Nanobody substitutions at the strand surface of Enhancer of rudimentary

A tyrosine, met by several side chains of the nanobody's CDR2, stood out on the target, Enhancer of rudimentary from Mucoromycotina. It belonged to a site made mostly of strands, where hydrophobic residues lay among charged ones.

Target sequence: MSFHTILLVQPTNGANRTYSDFETIAATLDHVASLFEQKLQRENPRSGQIQYRAEDLFRFIDSYKEFVALVFDQTTQAYLPRDKEWIKDRLLAHFSQQNSAPSKHHNQSQQRQQQNNRSQSGRRW

Starting nanobody: EVQLLESGGGEVQPGGSLRLSCAASGFTYDDLASSWYRQAPGKQREWVSVIIDDPFTHYAESVKGRFTISRDNAKNTLYLQMSSLRAEDTAVYYCAKVTRDDGGYYPYWGQGTLVTVKP

The two are predicted to dock like this:
Amino acid sequence: MSFHTILLVQPTNGANRTYSDFETIAATLDHVASLFEQKLQRENPRSGQIQYRAEDLFRFIDSYKEFVALVFDQTTQAYLPRDKEWIKDRLLAHFSQQNSAPSKHHNQSQQRQQQNNRSQSGRRW
Amino acid sequence: EVQLLESGGGEVQPGGSLRLSCAASGFTYDDLASSWYRQAPGKQREWVSVIIDDPFTHYAESVKGRFTISRDNAKNTLYLQMSSLRAEDTAVYYCAKVTRDDGGYYPYWGQGTLVTVKP
């Protein structure tokens, strides 16, 4: 499994740890953004569009008691822990690359890269 | 100061079973994840299994359904129950832990225990 990733998160508000696994780092990063976007949708149920900046997502990550990715490293053949700062750096790179490759097809708000009337809605980076 | 010691390795017939143990000592930090790895002679080390909390466990496809990872927090001990053993399971088995320390995460490794499945 190249770059298999186990994401472990625990909110500060006393909820239990949540675990997810993904075949790629990219899928993990999409899921992280989706967690935040779901929170935003719950808090703004009448909104059809969700707009946020990278700093908003980063504050969301920082609000967790635990937020760590165990990423399989091909060189060592082991899962290496990656902290909040690593995840934030990868989120910036990941969504900056998506923004530089506009698409006419978009399926979800967390995947929106459309450059027409709706532009870069969802993730203003 | 942190030590992981594997035990329970040995020789076994094909189709047989073994239980590996990994005793942890010197830990002053919260455990995040515990894992088993193995390395056959002349091959790269490969991941076998991980446990974070019951029931979250994950297995390499080659051992799924045959191996079970578990732990006993009171004894600070990690286990790997191996069954339906095959010749290709012959390897040195290592336990590893990821712990949290001063806002960081650190992996620790044991020295390994040899499992030999006789042809």
């Amino acid at each position: 499994m190249s770059f298999h990733t186990i994401l472990l998160v625990q909110p500060t508000n006393g909820a239990n740890r949540t675990y997810s696994d993904f075949e790629t780092i990219a899928a993990t990063l999409d899921h992280v953004a989706s967690l935040f976007e779901q929170k935003l949708q719950r808090e703004n149920p009448r909104s059809g569009q969700i707009q946020y900046r990278a700093e908003d997502l980063f504050r969301f990550i920082d609000s967790y008691k635990e937020f760590v990715a165990l990423v399989f490293d091909q060189t060592t053949q082991a899962y290496l822990p990656r902290d909040k700062e690593w995840i934030k750096d990868r989120l910036l790179a990941h969504f900056s690359q998506q923004n530089s490759a506009p698409s006419k097809h978009h399926n979800q708000s967390q995947q929106r890269q459309q450059q027409n009337n709706r532009s870069q809605s969802g993730r203003r980076w | 100061e942190v030590q992981l010691l594997e035990s329970g390795g040995g020789e076994v017939q094909p189709g047989g079973s073994l239980r590996l143990s990994c005793a942890a000592s010197g830990f002053t930090y919260d455990d995040l994840a515990s894992s088993w790895y193995r390395q056959a002679p002349g091959k790269q080390r490969e991941w076998v299994s991980v446990i974070i909390d019951d029931p979250f466990t994950h297995y390499a496809e080659s051992v799924k359904g045959r191996f079970t990872i578990s732990r006993d927090n009171a004894k600070n001990t990690l286990y790997l129950q191996m069954s339906s053993l095959r010749a290709e399971d012959t390897a040195v088995y290592y336990c590893a832990k990821v712990t949290r320390d001063d806002g960081g995460y650190y992996p620790y490794w044991g020295q390994g225990t040899l499992v030999t499945v006789k042809p």

All structures and effects on binding were computed predictions, and none was measured. Numbering is sequential along each chain and follows no antibody scheme. Each round made substitutions in the parent, the best nanobody up to that point.

1. L32Y/D53W/V98T changed a residue in each CDR. Leu32 had rested on target Leu8 and Val98 on target Pro81, while Asp53 formed a salt bridge with target Arg17 and a hydrogen bond to target Tyr19. On this prediction, the set would make binding weaker, and it was dropped. Tyr32 met target Val68 instead, and Thr98 stayed on Pro81. Trp53 still touched Tyr19 but lost both polar interactions, a plausible part of the cost.

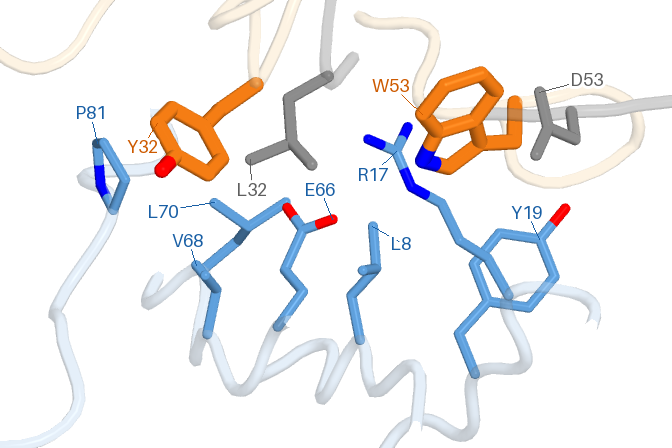
L32Y and D53W, with old side chains in gray, new ones in orange, and target residues including Leu8, Arg17, Tyr19 and Val68 in blue. Here and below, any dashes link polar atoms that lie close in one sampled model; the text goes by what most predictions agree on, which may be fewer bonds.

2. D31E/D53R/H58E altered Asp31, which grazed target Arg17, Asp53, which paired with it, and CDR2 His58, which hydrogen-bonded to target His4. With these in place, predicted binding was far weaker than for the parent. The nanobody could not be placed reliably, though an arginine at 53 might well have repelled Arg17.

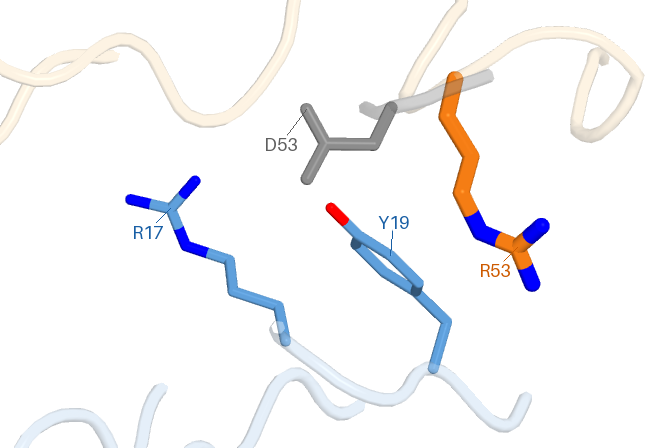
D53R beside target Arg17 and Tyr19.

3. L32F/D53T/R100Y replaced the leucine on target Leu8 and the binder's side of two salt bridges, Asp53 to target Arg17 and CDR3 Arg100 to target Glu66. Applied to this binder, the set was predicted to be highly detrimental. No dependable pose emerged, and the loss of both charge pairs offered one explanation.

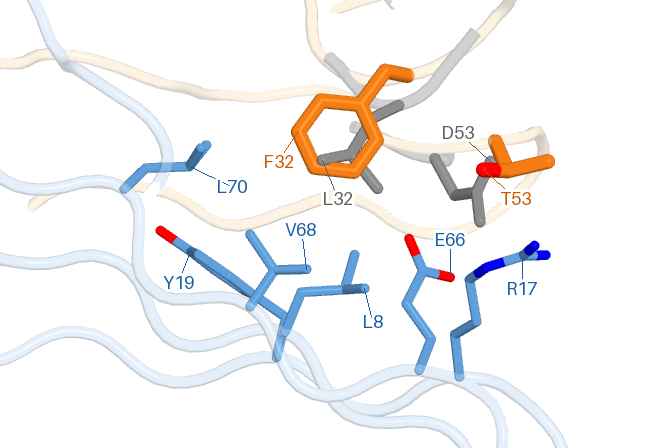
L32F and D53T near target Leu8, Arg17 and Tyr19.

4. L32I/F56A/Y105A reshaped the side chain on target Leu8 and removed two rings. CDR2 Phe56 had covered target Ile6 and Tyr19, and CDR3 Tyr105 had lain against target Glu66, Val68, Pro81 and Asp83, hydrogen-bonding to Glu66. The prediction was for much weaker binding. The pose was uncertain, but alanines could hardly have filled the space those rings occupied.

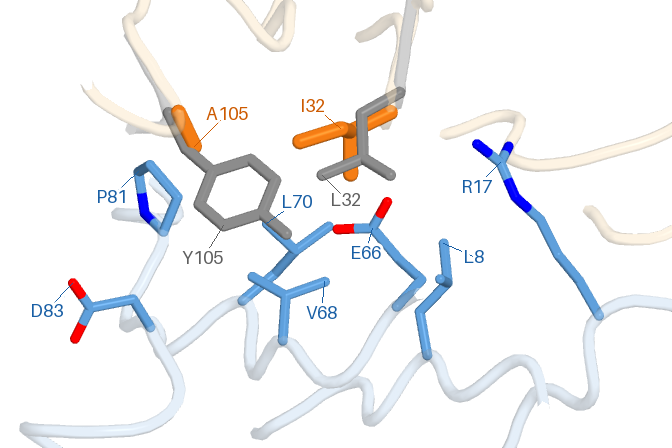
Y105A and L32I laid onto the parent's pose, near target Leu8, Glu66, Val68 and Pro81.

5. I52V/F56S/Y105A removed the same rings and shortened CDR2 Ile52, which had touched target Ile6, Leu8 and Tyr19. With these substitutions, modelled binding fell far below the parent's. No placement was convincing, probably because both CDR2 and CDR3 had lost hydrophobic surface.

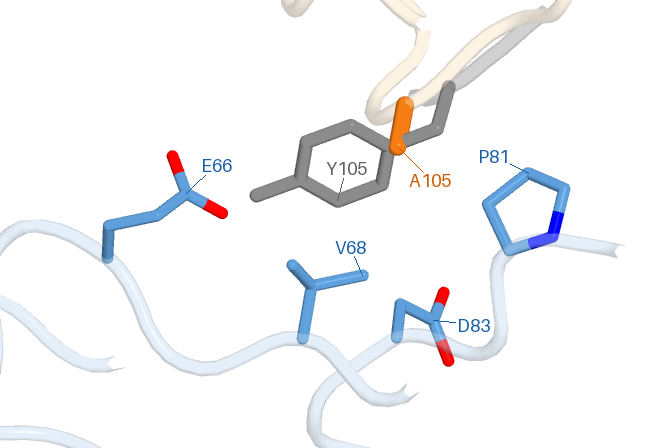
Y105A among target Glu66, Val68, Pro81 and Asp83.

6. L32E/I52T/Y105R put polar residues at both contacts with target Leu8 and replaced the tyrosine lying by target Glu66 and Asp83. The combination was predicted to be very damaging to binding, and its pose was unresolved. Arginine might have suited those acids, but presumably could not replace a ring over target Val68 and Pro81, while Glu32 brought charge to a hydrophobic patch.

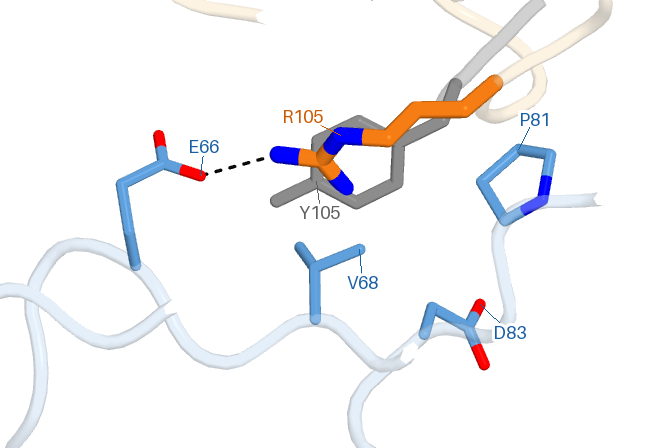
Y105R with target Glu66, Val68, Pro81 and Asp83.

7. L32I/I52L/H58Y swapped isomers at the two contacts with target Leu8 and enlarged the histidine facing target His4. On this prediction, binding would be stronger, and the variant became the parent. Ile32 reached target Leu70 as well as Leu8, and Leu52 kept target Ile6 and Tyr19. Tyr58 spread over target His4, Ile6 and Asp21, hydrogen-bonding to the last. Elsewhere, Asp31's backbone bonded to target Arg17 and Arg100 to the backbone of target Lys65. Together these gains apparently outweighed losses that included Asp53's salt bridge.

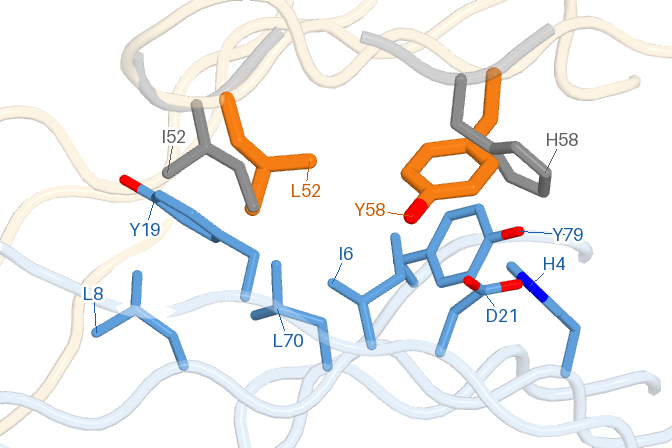
H58Y and I52L against target His4, Ile6, Tyr19 and Asp21.

8. I32H/A33D/F56Y changed Ile32, on target Leu8 and Leu70, its neighbour Ala33, which brushed Leu70, and Phe56, on target Tyr19. With these in place, expected binding was far weaker than for the parent. There was no trustworthy pose, but burying histidine and aspartate against leucines would probably have been costly.

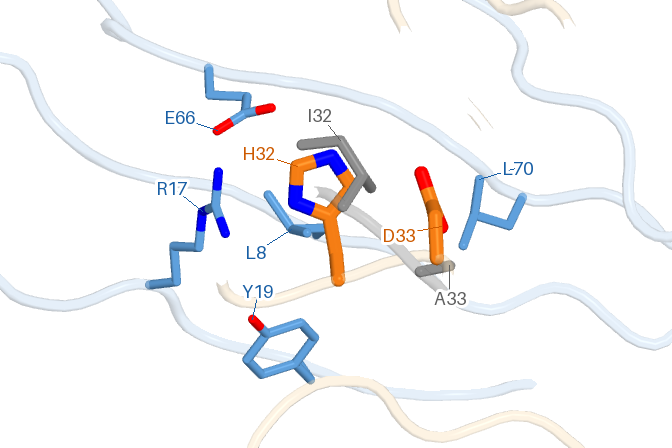
I32H and A33D laid onto the parent's pose, near target Leu8 and Leu70.

9. D31I/L52F/F56W replaced Asp31, whose backbone bonded to target Arg17, and enlarged Leu52 and Phe56, both on target Tyr19. The set was predicted to be roughly neutral for binding, so the parent stayed. Phe52 added target Leu8 and Leu70, Trp56 added target Ile6, and Asp53 regained its salt bridge. However, Ile31 made no lasting contact, Ile32 left Leu70 and framework Trp47 left target Phe72, so the extra bulk seemed mainly to redistribute contacts.

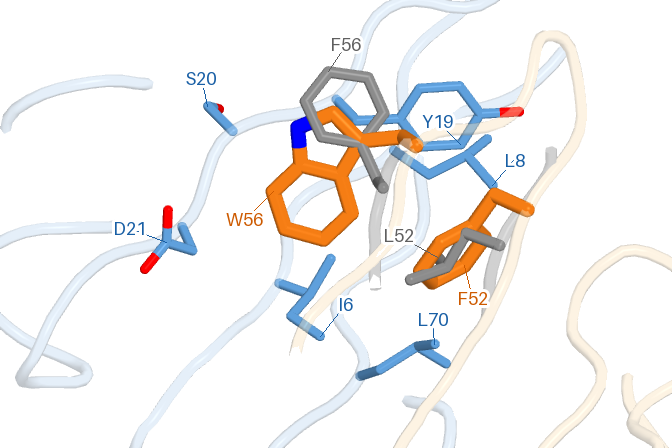
L52F and F56W over target Ile6, Leu8, Tyr19 and Leu70.

10. I32V/R100D/Y105H trimmed the residue on target Leu8 and Leu70 and changed both CDR3 partners of target Glu66. The calculation pointed to much weaker binding and left the pose in doubt. Asp100 would have set one acid against another, and histidine offered less surface than tyrosine.

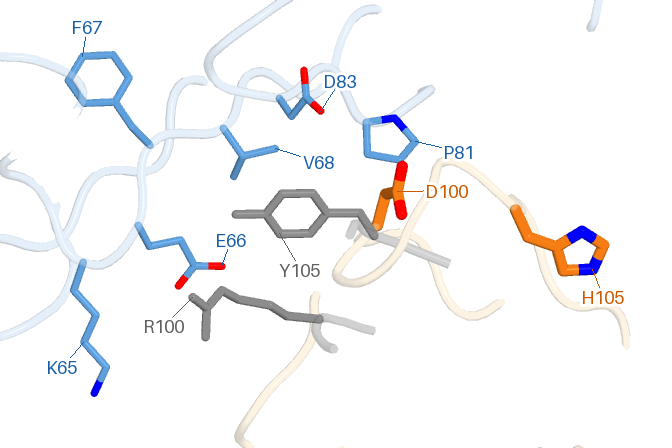
Y105H and R100D laid onto the parent's pose, near target Lys65, Glu66 and Pro81.

11. D53N/F56V/Y58F changed two residues on target Tyr19 and removed the hydroxyl from the tyrosine bonded to target Asp21. With this trio, computed binding was weaker than for the parent. Asn53 made a backbone hydrogen bond with Tyr19, which Val56 still touched. Phe58 lay along target Ile6, Tyr19, Ser20 and Asp21 without the hydrogen bond. That loss, the smaller residue at 56 or the missing charge at 53 could each have contributed.

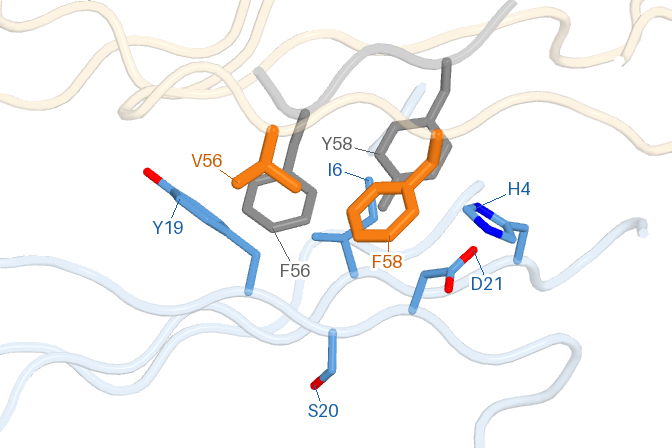
Y58F and F56V by target Ile6, Tyr19 and Asp21.

12. D30T/D31F/Y105T replaced two CDR1 partners of target Arg17, Asp30 with its salt bridge and Asp31 with its backbone bond, along with the ring over target Val68 and Pro81. Applied to the parent, these were predicted to be severely detrimental to binding. No reliable pose resulted, as with every earlier replacement of Tyr105.

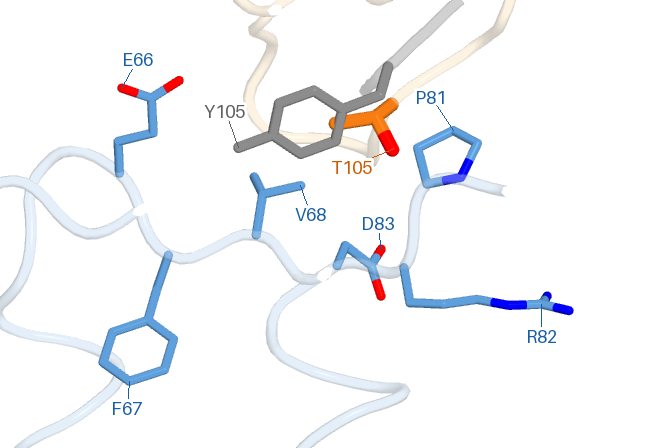
Y105T near target Glu66, Val68, Pro81 and Asp83.

13. L52I/F56L/Y105S kept two contacts with target Tyr19 hydrophobic and put serine in place of the ring spanning target Glu66, Val68, Pro81 and Asp83. On this prediction, binding would be far weaker. The geometry was unsettled, but the milder chemistry of the CDR2 changes made Ser105 the likeliest cause.

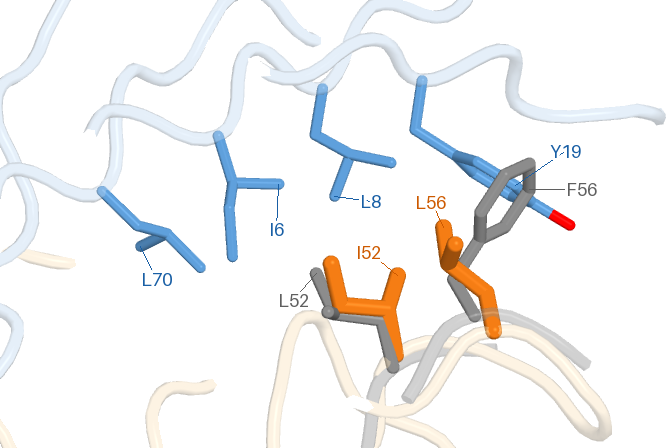
L52I and F56L beside target Ile6, Leu8 and Tyr19.

14. I32L/Y58D/D102G changed Ile32, on target Leu8 and Leu70, Tyr58, on target His4, Ile6 and Asp21, and CDR3 Asp102, which had no stable partner. With these in place, predicted binding was weaker than the parent's. Leu32 met target Glu66 instead of the leucines, and neither Asp58 nor Gly102 held a contact. A short acid probably suited the neighbourhood of Asp21 poorly.

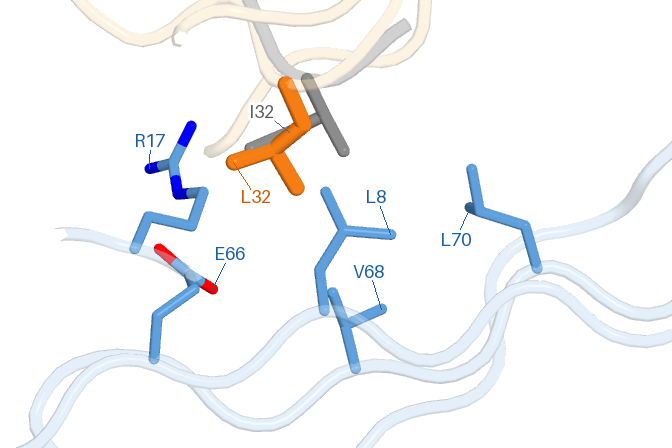
I32L among target Leu8, Glu66 and Leu70.

15. L52P/Y58H/V98I altered Leu52, on target Ile6 and Tyr19, Tyr58, bonded to target Asp21, and Val98, on target Pro81. The set was predicted to be about neutral for binding and was not kept. His58 only skimmed Asp21, but Pro52 made a backbone hydrogen bond with Tyr19 and Ile98 added target Leu70, so gains may have balanced losses.

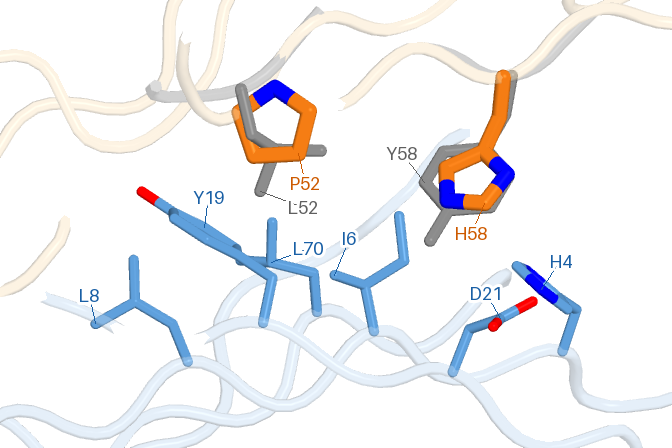
L52P and Y58H near target Ile6, Tyr19 and Asp21.

16. D54A/V98I/P107R enlarged the valine on target Pro81 and changed CDR2 Asp54 and CDR3 Pro107, neither in regular contact with the target. The prediction was for stronger binding, and all three were carried forward. Ala54 remained free, Ile98 stayed on Pro81, and Arg107 hydrogen-bonded to the backbone of target Tyr79 as framework Tyr37 lost its own bond there. Arginine's reach may have helped, though this exchange did not clearly explain the gain.

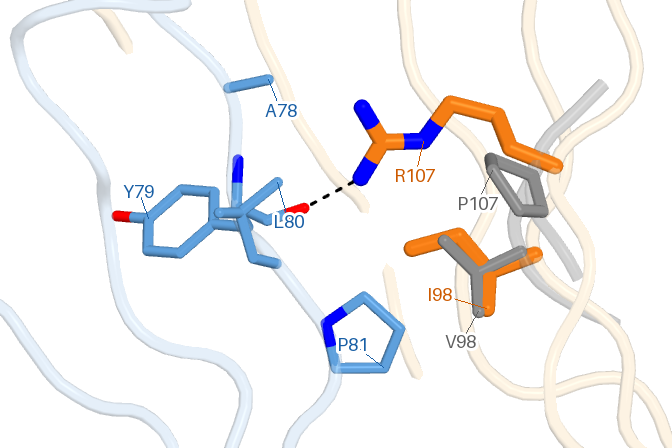
P107R and V98I beside target Tyr79 and Pro81.

17. D53E/R100L/Y105N lengthened the acid on target Tyr19 and replaced the arginine and tyrosine bonded to target Glu66. With these substitutions, modelled binding was far weaker than for the parent. No pose could be trusted, but leucine could not have kept the salt bridge, and asparagine probably covered little of the ring's footprint.

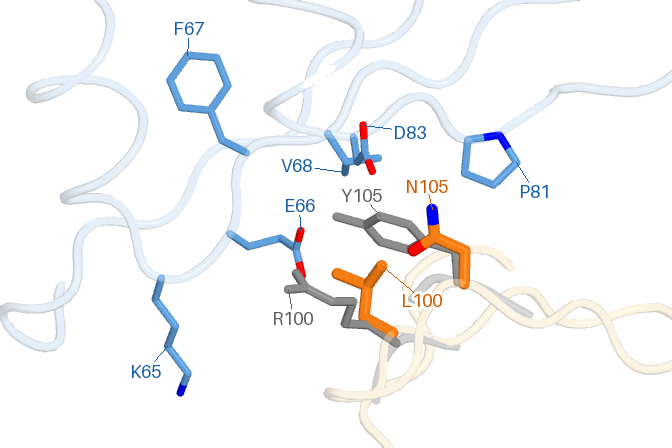
Y105N and R100L laid onto the parent's pose, near target Glu66, Val68 and Pro81.

18. D30S/S34M/T99V changed Asp30, by then only glancing target Arg17, plus CDR1 Ser34 and CDR3 Thr99, which had no persistent target contacts. Applied to this binder, the set was predicted to be beneficial, and it was kept. Ser30 hydrogen-bonded to target Arg17 and Glu66, and Arg100 recovered a bond to the backbone of target Lys65. A neutral hydroxyl plausibly fitted between opposite charges better than an acid. Met34 and Val99 made no steady contact, so any effect of theirs was probably indirect.

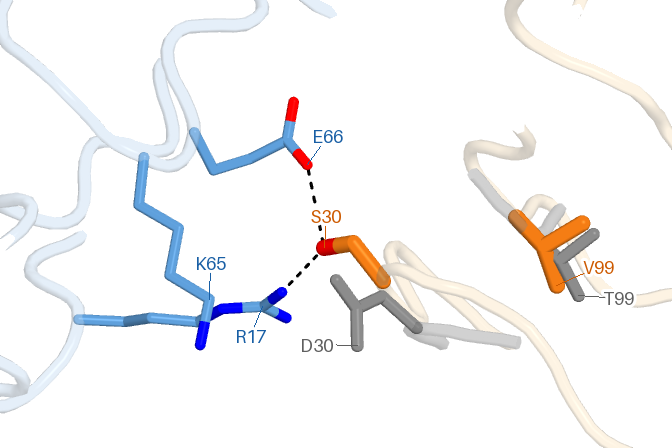
D30S and T99V with target Arg17, Lys65 and Glu66.

The best design came from round 18 and carried D30S/L32I/S34M/I52L/D54A/H58Y/V98I/T99V/P107R. Its predicted binding was far stronger than that of the start, and its interface was modelled with confidence.

Final nanobody: EVQLLESGGGEVQPGGSLRLSCAASGFTYSDIAMSWYRQAPGKQREWVSVILDAPFTYYAESVKGRFTISRDNAKNTLYLQMSSLRAEDTAVYYCAKIVRDDGGYYRYWGQGTLVTVKP

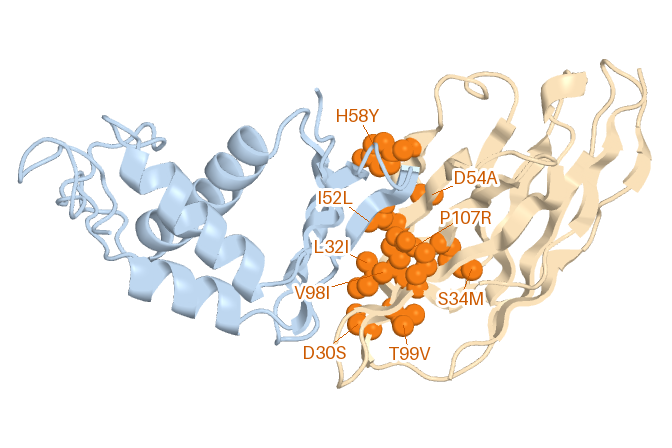
The whole final complex, with the target in pale blue, the binder in pale orange and side chains that differ from the start as orange spheres.

Against this target, the predictions favored a CDR3 with Tyr105 lying across target Glu66, Val68, Pro81 and Asp83, and Arg100 paired with Glu66. Every variant replacing either fared far worse, although no substitution was tested alone. The best design also had Ile98 on Pro81 and Arg107 at the backbone of target Tyr79, with framework Tyr37 and Trp47 covering target Ala78, Phe72 and Tyr79.

In CDR2, they favored hydrophobic cover for target Ile6 and Tyr19. Position 52 accepted leucine, phenylalanine or proline, and 56 phenylalanine or tryptophan. Tyrosine at 58 bonded to target Asp21, though histidine was tolerated in one combination, and no variant lacking Asp53 matched its parent. In CDR1, the preference was for isoleucine at 32, by target Leu70, and a small hydroxyl at 30, between target Arg17 and Glu66. The combinations to avoid, on these predictions, were those with acids at 33, 58 or 100, polar or aromatic residues at 32, or smaller side chains in place of the rings at 56 and 105.